Nanobody mutations against a DUF971 domain-containing protein from Endozoicomonadaceae

Target, possibly one domain of the full protein: MNRRIPTALNVHKISKELSLQYSSDESYKLKAEYLRVLSPSAEVRGHGNPVLQIGKLNIGIIEVEVIGCYAIQISFDDGHDSGIYSWDYLYDLCLNHDTHWDNYIQKIHEAGASRDPAISTVRFL

Starting nanobody (VHH): EVQLVESGGGLVQPGGSLRLSCAASGRTSGFNGMGWYRQAPGKGRELVAGITWDGDNTGYADSVKGRFTISRDNAKNTLYLQMNSLRPEDTAVYYCAFYRYVRTGNIIEITEYWGQGTLVTVSS

Co-folded model of the target and the binder:
């Protein structure tokens, strides 16, 4: 079996996380912010010019919907619901979390932006 | 209890066609997705094709696109795989899988059900 599909998903609305259980010995917790800033939607991918997502520190998850046998759709409390996360993409987000997160944090720093929505709302972008 | 039984495998020449069937019995309500997988000798099991329970979404492995068609018959609780233009590399044991997603509050549990497989051999 080469495809990794979780056996359980748990939406933690208060701690703002998604838990993914793959086996008794393999599980992950991903922050909603992490999922939101790496959303595979066309809006975030910017048609090949990725749009840096800022001000998402306090993002929560409203709902997760399983799409057929291959993906989930995540609805966030900022109204973003257009991201379809394939099972392969989700597993990549789990395995390579630190790399993805460090890249995002570096982009925030280089842009002089902030993850804090109270600070980021005054940007001239 | 859910039981899945595959049928329709066999020996076929390159370029030939086969139609696989997967009949589900037992507690057959509550499925959300179904698919066909295959396993060649010495290899891992790979997805061939998938379909949602309502039939509105299908997906295919690149190696079978344009040659294989997944379909379902709701009245018979049966999943089909039409395999055309068969090649020697399609030789494998083919398994069907049904997926049940059970939501309890904020938890989604995903259960896989597998058949025992049906052998497809494509050889001159």
């Amino acid at each position: 079996m080469n495809r990794r599909i979780p056996t359980a998903l748990n939406v933690h609305k208060i701690s703002k996380e998604l838990s993914l259980q793959y086996s008794s010995d393999e599980s992950y917790k991903l922050k909603a912010e992490y999922l939101r800033v790496l959303s595979p939607s066309a809006e975030v991918r910017g048609h090949g010019n990725p749009v840096l997502q800022i001000g998402k520190l306090n993002i929560g998850i409203i709902e997760v919907e399983v799409i057929g046998c291959y993906a989930i759709q995540i609805s966030f409390d900022d109204g973003h619901d257009s991201g379809i996360y394939s099972w392969d993409y989700l597993y990549d987000l789990c395995l390579n979390h630190d790399t993805h997160w460090d890249n995002y944090i570096q982009k925030i720093h280089e842009a002089g932006a902030s993850r804090d929505p109270a600070i980021s709302t005054v940007r001239f972008l | 209890e859910v039981q899945l039984v595959e049928s329709g495998g066999g020996l076929v020449q390159p370029g030939g066609s086969l139609r696989l069937s997967c009949a589900a019995s037992g507690r057959t309500s509550g499925f959300n997705g179904m698919g066909w997988y295959r396993q060649a000798p010495g290899k891992g099991r790979e997805l061939v094709a998938g379909i949602t329970w309502d039939g509105d979404n299908t997906g295919y492995a690149d190696s079978v696109k344009g040659r294989f068609t997944i379909s379902r018959d709701n009245a018979k609780n049966t999943l089909y795989l039409q395999m055309n233009s068969l090649r020697p590399e399609d030789t494998a044991v083919y398994y069907c899988a049904f997926y049940r997603y059970v939501r309890t509050g904020n938890i989604i549990e995903i259960t896989e059900y597998w058949g025992q497989g049906t052998l497809v051999t494509v050889s001159s």

The site comprises the target's N-terminal loop, its Thr7–Val11 strand, the Val64–Cys69 segment and helical Trp87. In the binder's CDR3, Asn106, Ile108 and Ile110 form backbone hydrogen bonds with target Val11, Leu9 and Thr7, respectively. Binder Tyr99, Tyr101 and Arg103, with Thr52 of CDR2, meet the Val64–Cys69 segment. Numbering is sequential along each chain and follows no antibody scheme. None of these nanobodies has been made or assayed, and all structures and binding effects are predictions.

1. I51L+Y101D+N106Y is predicted to bind far worse than the starting design, the first incumbent. Originally, binder Tyr101 lies against target Val66 and hydrogen-bonds to the Gly68 backbone, binder Asn106 pairs with target Val11, and binder Ile51 grazes target Cys69. The mutant cannot be placed reliably on the target. Trading an aromatic ring for a charge beside a valine is a plausible cause, but no mutation is isolated.

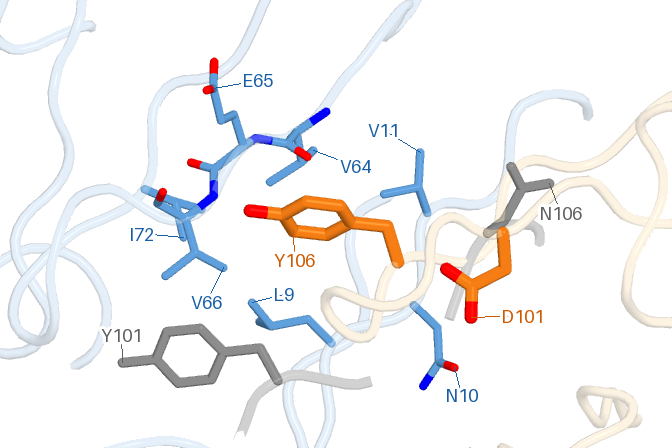
N106Y and Y101D near target Val11 and Val66, with old side chains gray, new ones orange and target residues blue. Here and below, any dashes link polar atoms that lie close in one sampled model; the discussion ignores those that don't recur across predictions.

2. I108N is predicted to diminish binding sharply. The incumbent's Ile108 pairs with the backbone of target Leu9 and nestles among target Leu9, Val64 and Val66. With asparagine, no dependable binding mode emerges, probably because a polar amide gives up water without finding partners in this hydrophobic patch.

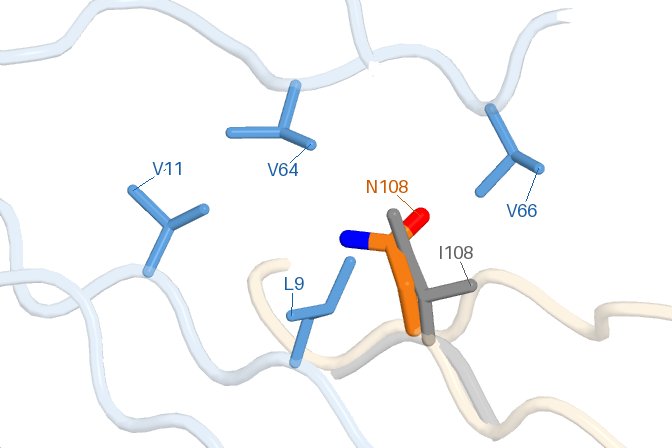
I108N among target Leu9, Val11, Val64 and Val66.

3. E112Q is predicted to boost binding and becomes the incumbent. In CDR3, Glu112 only brushes target Ile5, whereas Gln112 rests against it and hydrogen-bonds to the backbone of target Asn2. An amide can donate a hydrogen bond to a backbone carbonyl, which a carboxylate cannot, and this may explain the gain. Binder framework Leu47 also gains contact with target Tyr70.

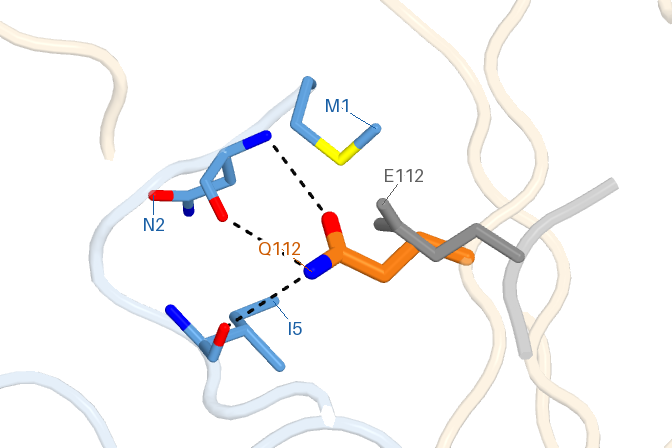
E112Q beside target Met1, Asn2 and Ile5.

4. E109R leaves predicted affinity about the same and is not kept. Both side chains at this CDR3 position skim target Thr7 and Ala8, so the charge reversal seems to have little to act on. The mutant regains the starting design's hydrogen bond from binder Tyr101 to target Gly68, without evident benefit.

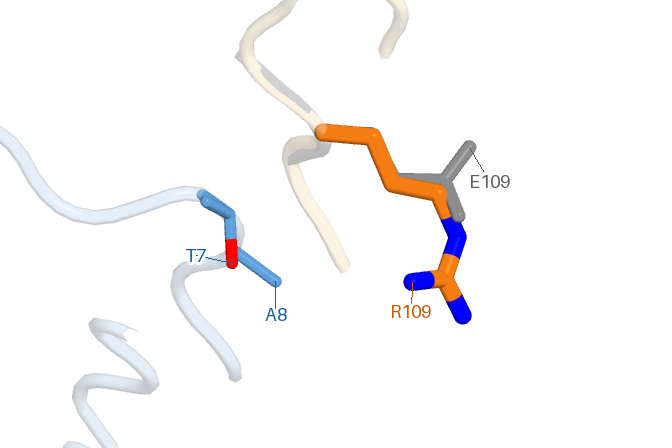
E109R beside target Thr7 and Ala8.

5. G33A is computed to be favorable and is carried forward with E112Q. Gly33 of CDR1 has no lasting contact with the target, while alanine meets target Gly68 and Cys69. The bond from binder Tyr101 to the Gly68 backbone also returns. The added methyl group likely fills a small gap against this target loop.

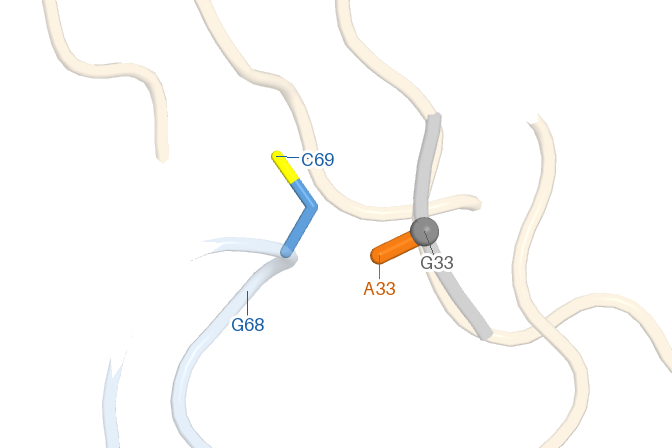
G33A next to target Gly68 and Cys69.

6. With I110Y, predicted affinity is much lower. Binder Ile110 sits against target Leu9 and Trp87. Tyrosine keeps the backbone bond to target Thr7 and touches target Ile5, Thr7, Val66 and Trp87, but leaves Leu9, and binder Tyr101 loses its bond to target Gly68. The ring appears too bulky to fit without disturbing its neighbors.

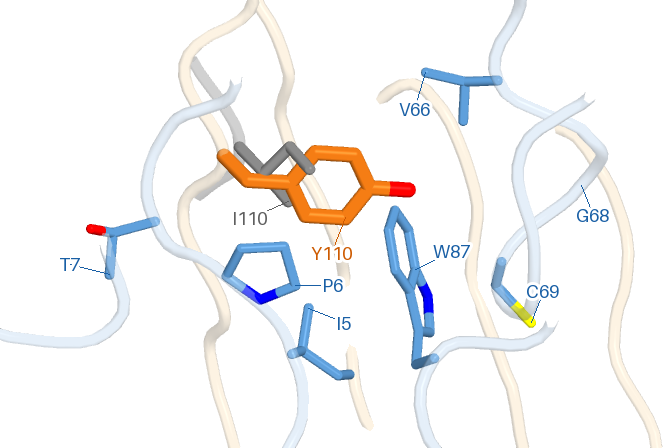
I110Y among target Ile5, Thr7, Val66 and Trp87.

7. Y99Q is far less likely to bind, by the model. Binder Tyr99 spans target Ile5 and Cys69, but glutamine reaches only Cys69. Binder Tyr101 and Gln112 lose their bonds to target Gly68 and Asn2, and binder Trp114 parts from target Met1. A ring bridging the two sides of the site may support these surrounding contacts.

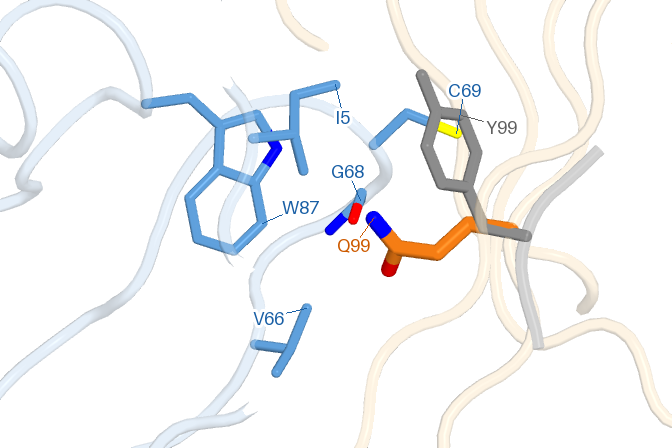
Y99Q with target Ile5, Gly68 and Cys69.

8. I110L is predicted to bind worse. Leucine retains the backbone bond to target Thr7 and the contacts with target Leu9 and Trp87, and it also leans on target Thr7 and Ala8. These contacts do not explain the loss, although isoleucine's β-branching may better suit an extended strand.

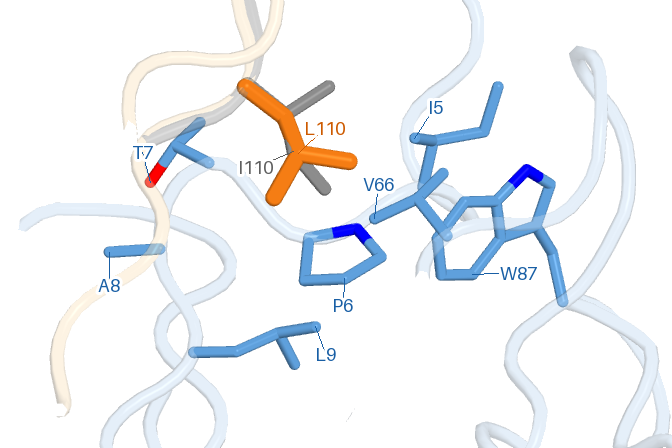
I110L among target Thr7, Ala8, Leu9 and Trp87.

9. M34V+G50L+E109D is computed to be strongly unfavorable. In the binder, position 34 loses its faint contact with target Cys69, and position 109 stays peripheral. Leu50 in CDR2 presses on target Cys69 and Tyr70, where glycine hardly reaches Cys69. Binder Ile108 and Ile110 gain strand contacts, but binder Leu47, Gln112 and Trp114 lose their links to target Tyr70, Asn2 and Met1, respectively. Leucine may wedge the partners apart, though its effect is not separated from the others.

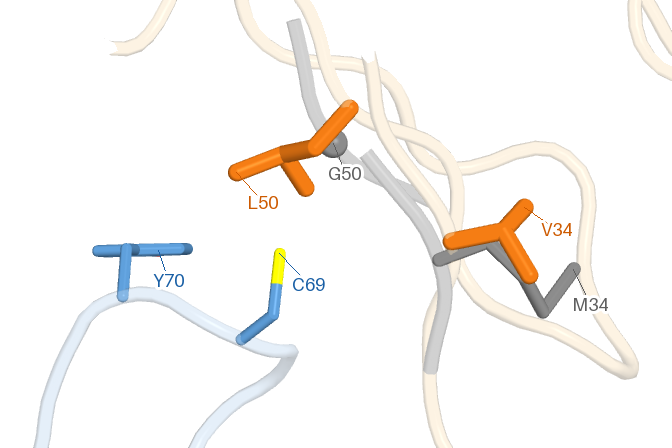
G50L and M34V near target Cys69 and Tyr70.

10. N106D is predicted to be roughly neutral, and the incumbent stands. Like the binder's asparagine, aspartate contacts target Val11 and pairs with its backbone, and it adds a salt bridge to target Lys13. That attraction may do no more than repay the cost of drawing the charges out of water.

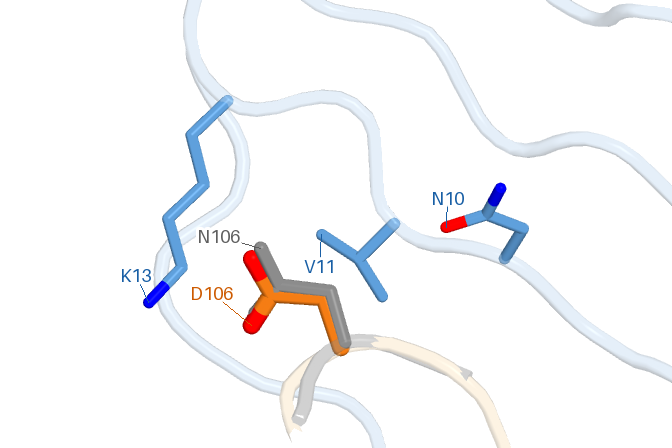
N106D with target Asn10, Val11 and Lys13.

11. T52H+Y99F+E109L is predicted to bind better, and all three mutations enter the incumbent. Binder Thr52 scarcely meets target Gly68, whereas His52 lies against it and hydrogen-bonds to its backbone. Binder Phe99 still spans target Ile5 and Cys69, suggesting that the hydroxyl is dispensable. Binder Leu109 remains marginal, and neighboring Ile110 gains contact with target Pro6 and Thr7. Histidine makes the most visible change, but the benefit can be assigned only to the combination.

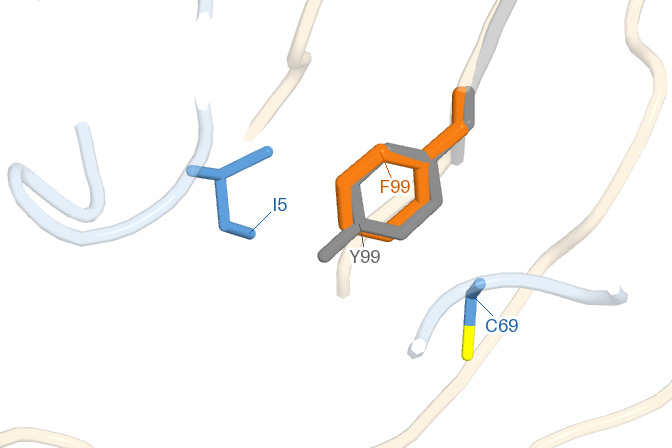
Y99F beside target Ile5 and Cys69.

12. F99L+R103M+Q112D is predicted to diminish binding greatly. The nanobody docks differently, with its Leu99 and Met103 making no stable contact. The aromatic bridge is gone, as is the bond from binder Arg103 to the backbone of target Val64. Binder Asp112 forms a salt bridge with target Lys13 in place of glutamine's bonds to the backbone of target Asn2 and Ile5. Any of these losses could contribute.

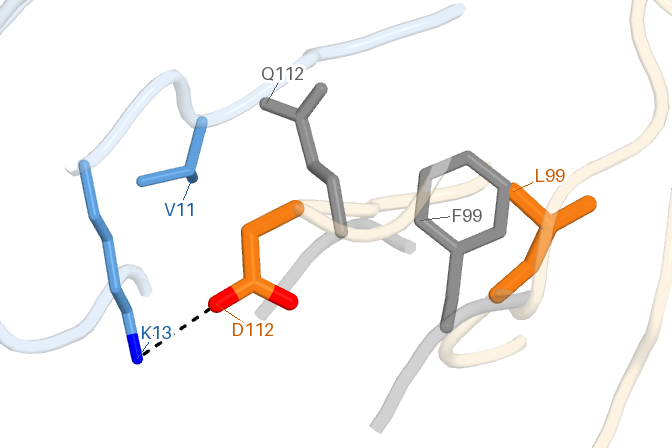
Q112D and F99L with target Val11 and Lys13, the old binder superimposed on the new pose.

13. Predicted affinity is lower for Q112I. The isoleucine side chain cannot make glutamine's hydrogen bonds to target Asn2 and Ile5. The binder shifts so that its Ile112 contacts target Pro6 and pairs with the Thr7 backbone, the role Ile110 plays in the incumbent. Binder Tyr37, Leu47 and Phe99 find new contacts, but Phe99 leaves target Ile5 and binder Ala33 leaves target Gly68 and Cys69. Glutamine thus seems to help hold the alignment.

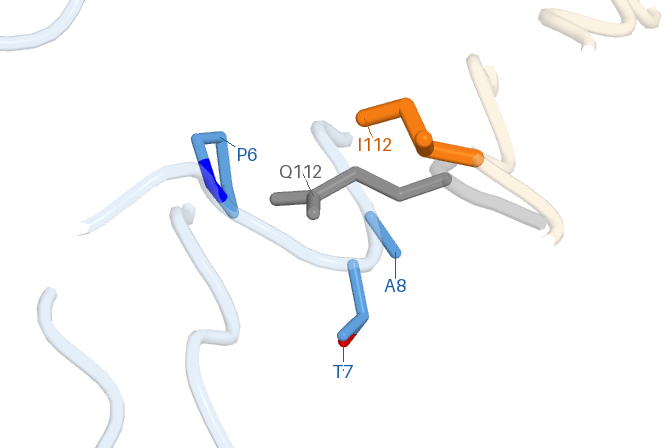
Q112I near target Pro6, Thr7 and Ala8, the old binder superimposed on the new pose.

14. G50I is computed to be unfavorable. Where glycine only grazes target Cys69, isoleucine contacts both it and target Tyr70. Binder Tyr37 and Leu109 gain contact with target Cys69 and Ala8, respectively, yet binder Ile110 loses its packing against target Pro6 and Thr7. As with leucine in mutant 9, bulk here may disturb the fit elsewhere.

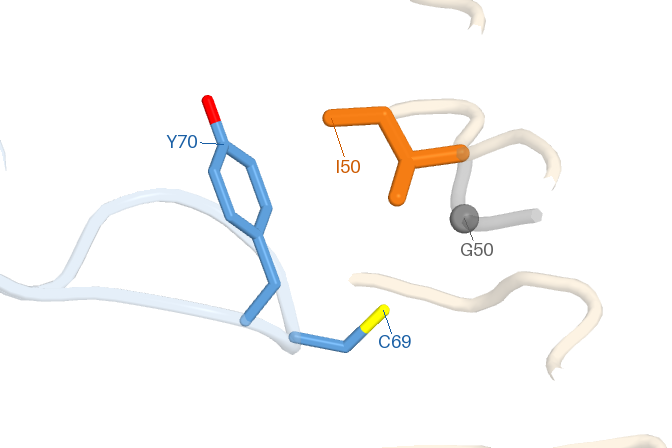
G50I next to target Cys69 and Tyr70.

15. Y101L+L109K+I110V is less likely to bind, by the model. Binder Leu101 keeps contact with target Val66 but lacks tyrosine's bond to target Gly68, and binder Lys109 is as peripheral as leucine. Binder Val110 holds target Thr7 but no longer reaches target Pro6, Leu9 or Trp87. The smaller side chains at 101 and 110 are the likely causes, and a new salt bridge from binder Arg103 to target Glu63 does not compensate.

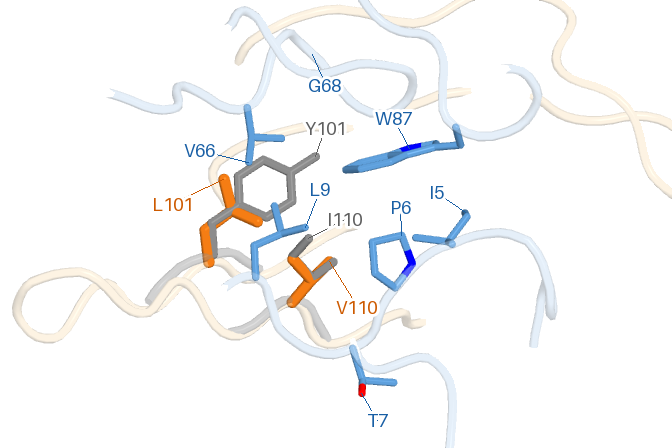
I110V and Y101L with target Pro6, Leu9, Val66, Gly68 and Trp87.

16. G35D is predicted to bind much worse. Gly35 of CDR1 lies at the fringe of target Cys69, while aspartate contacts that residue and hydrogen-bonds to its backbone. Binder Arg103 and Leu109 gain interactions with target Glu63 and Ala8. However, binder Gln112 loses its bond to target Asn2, and binder Trp114 separates from target Met1 and Asn2. Burying a charge and releasing the target's N-terminus probably outweigh the additions.

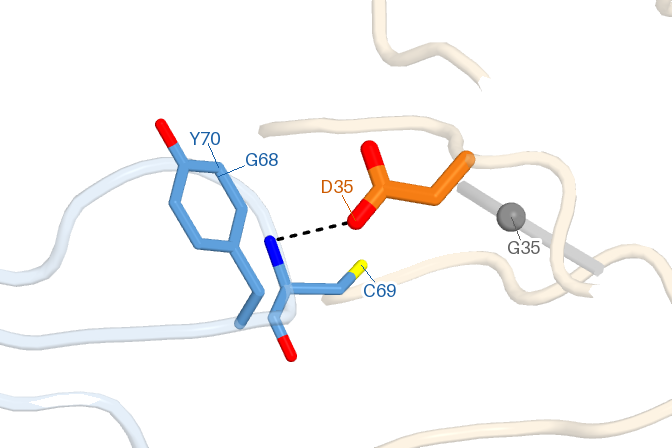
G35D beside target Gly68 and Cys69.

17. M34L makes no appreciable difference to predicted binding and is not adopted. Both hydrophobic side chains at this CDR1 position have only glancing contact with target Cys69, consistent with a minor role at the interface.

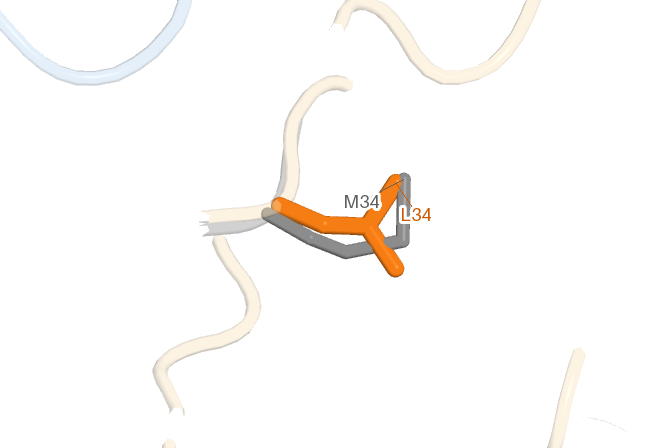
M34L, with no target residue near enough to be drawn.

The best design is mutant 11, which carries G33A+T52H+Y99F+E109L+E112Q. It is predicted to bind far better than the starting nanobody, and its interface is modelled with confidence.

Final sequence: EVQLVESGGGLVQPGGSLRLSCAASGRTSGFNAMGWYRQAPGKGRELVAGIHWDGDNTGYADSVKGRFTISRDNAKNTLYLQMNSLRPEDTAVYYCAFFRYVRTGNIILITQYWGQGTLVTVSS

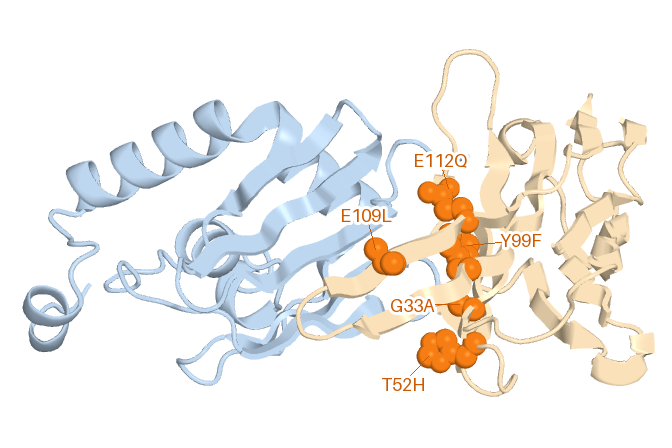
The final complex, with the target pale blue, the binder pale orange and side chains that differ from the start as orange spheres.

Against this target, the predictions favor a CDR3 that pairs with the target's Thr7–Val11 strand through the backbone of positions 106, 108 and 110. Isoleucine suits both 108, facing target Leu9, Val64 and Val66, and 110, facing target Leu9 and Trp87. An aromatic ring at binder position 99 links target Ile5 to Cys69, and a neutral hydrogen-bond donor, glutamine, at 112 holds the target's N-terminal backbone. Around target Gly68, the favored binder has a small alanine at 33, with His52 and Tyr101 bonding to the target backbone and Arg103 doing so at target Val64, although those last three are never varied alone.

In the binder, the predictions disfavor polar replacements at 99 and 108, tyrosine or even leucine at 110, isoleucine at 112, and bulk at Gly50 or an acid at Gly35. Position 109 tolerates a charge reversal, and a salt bridge from 106 brings no evident gain. Added contacts do not raise predicted affinity here when they loosen the hold on the target's N-terminal loop and strand.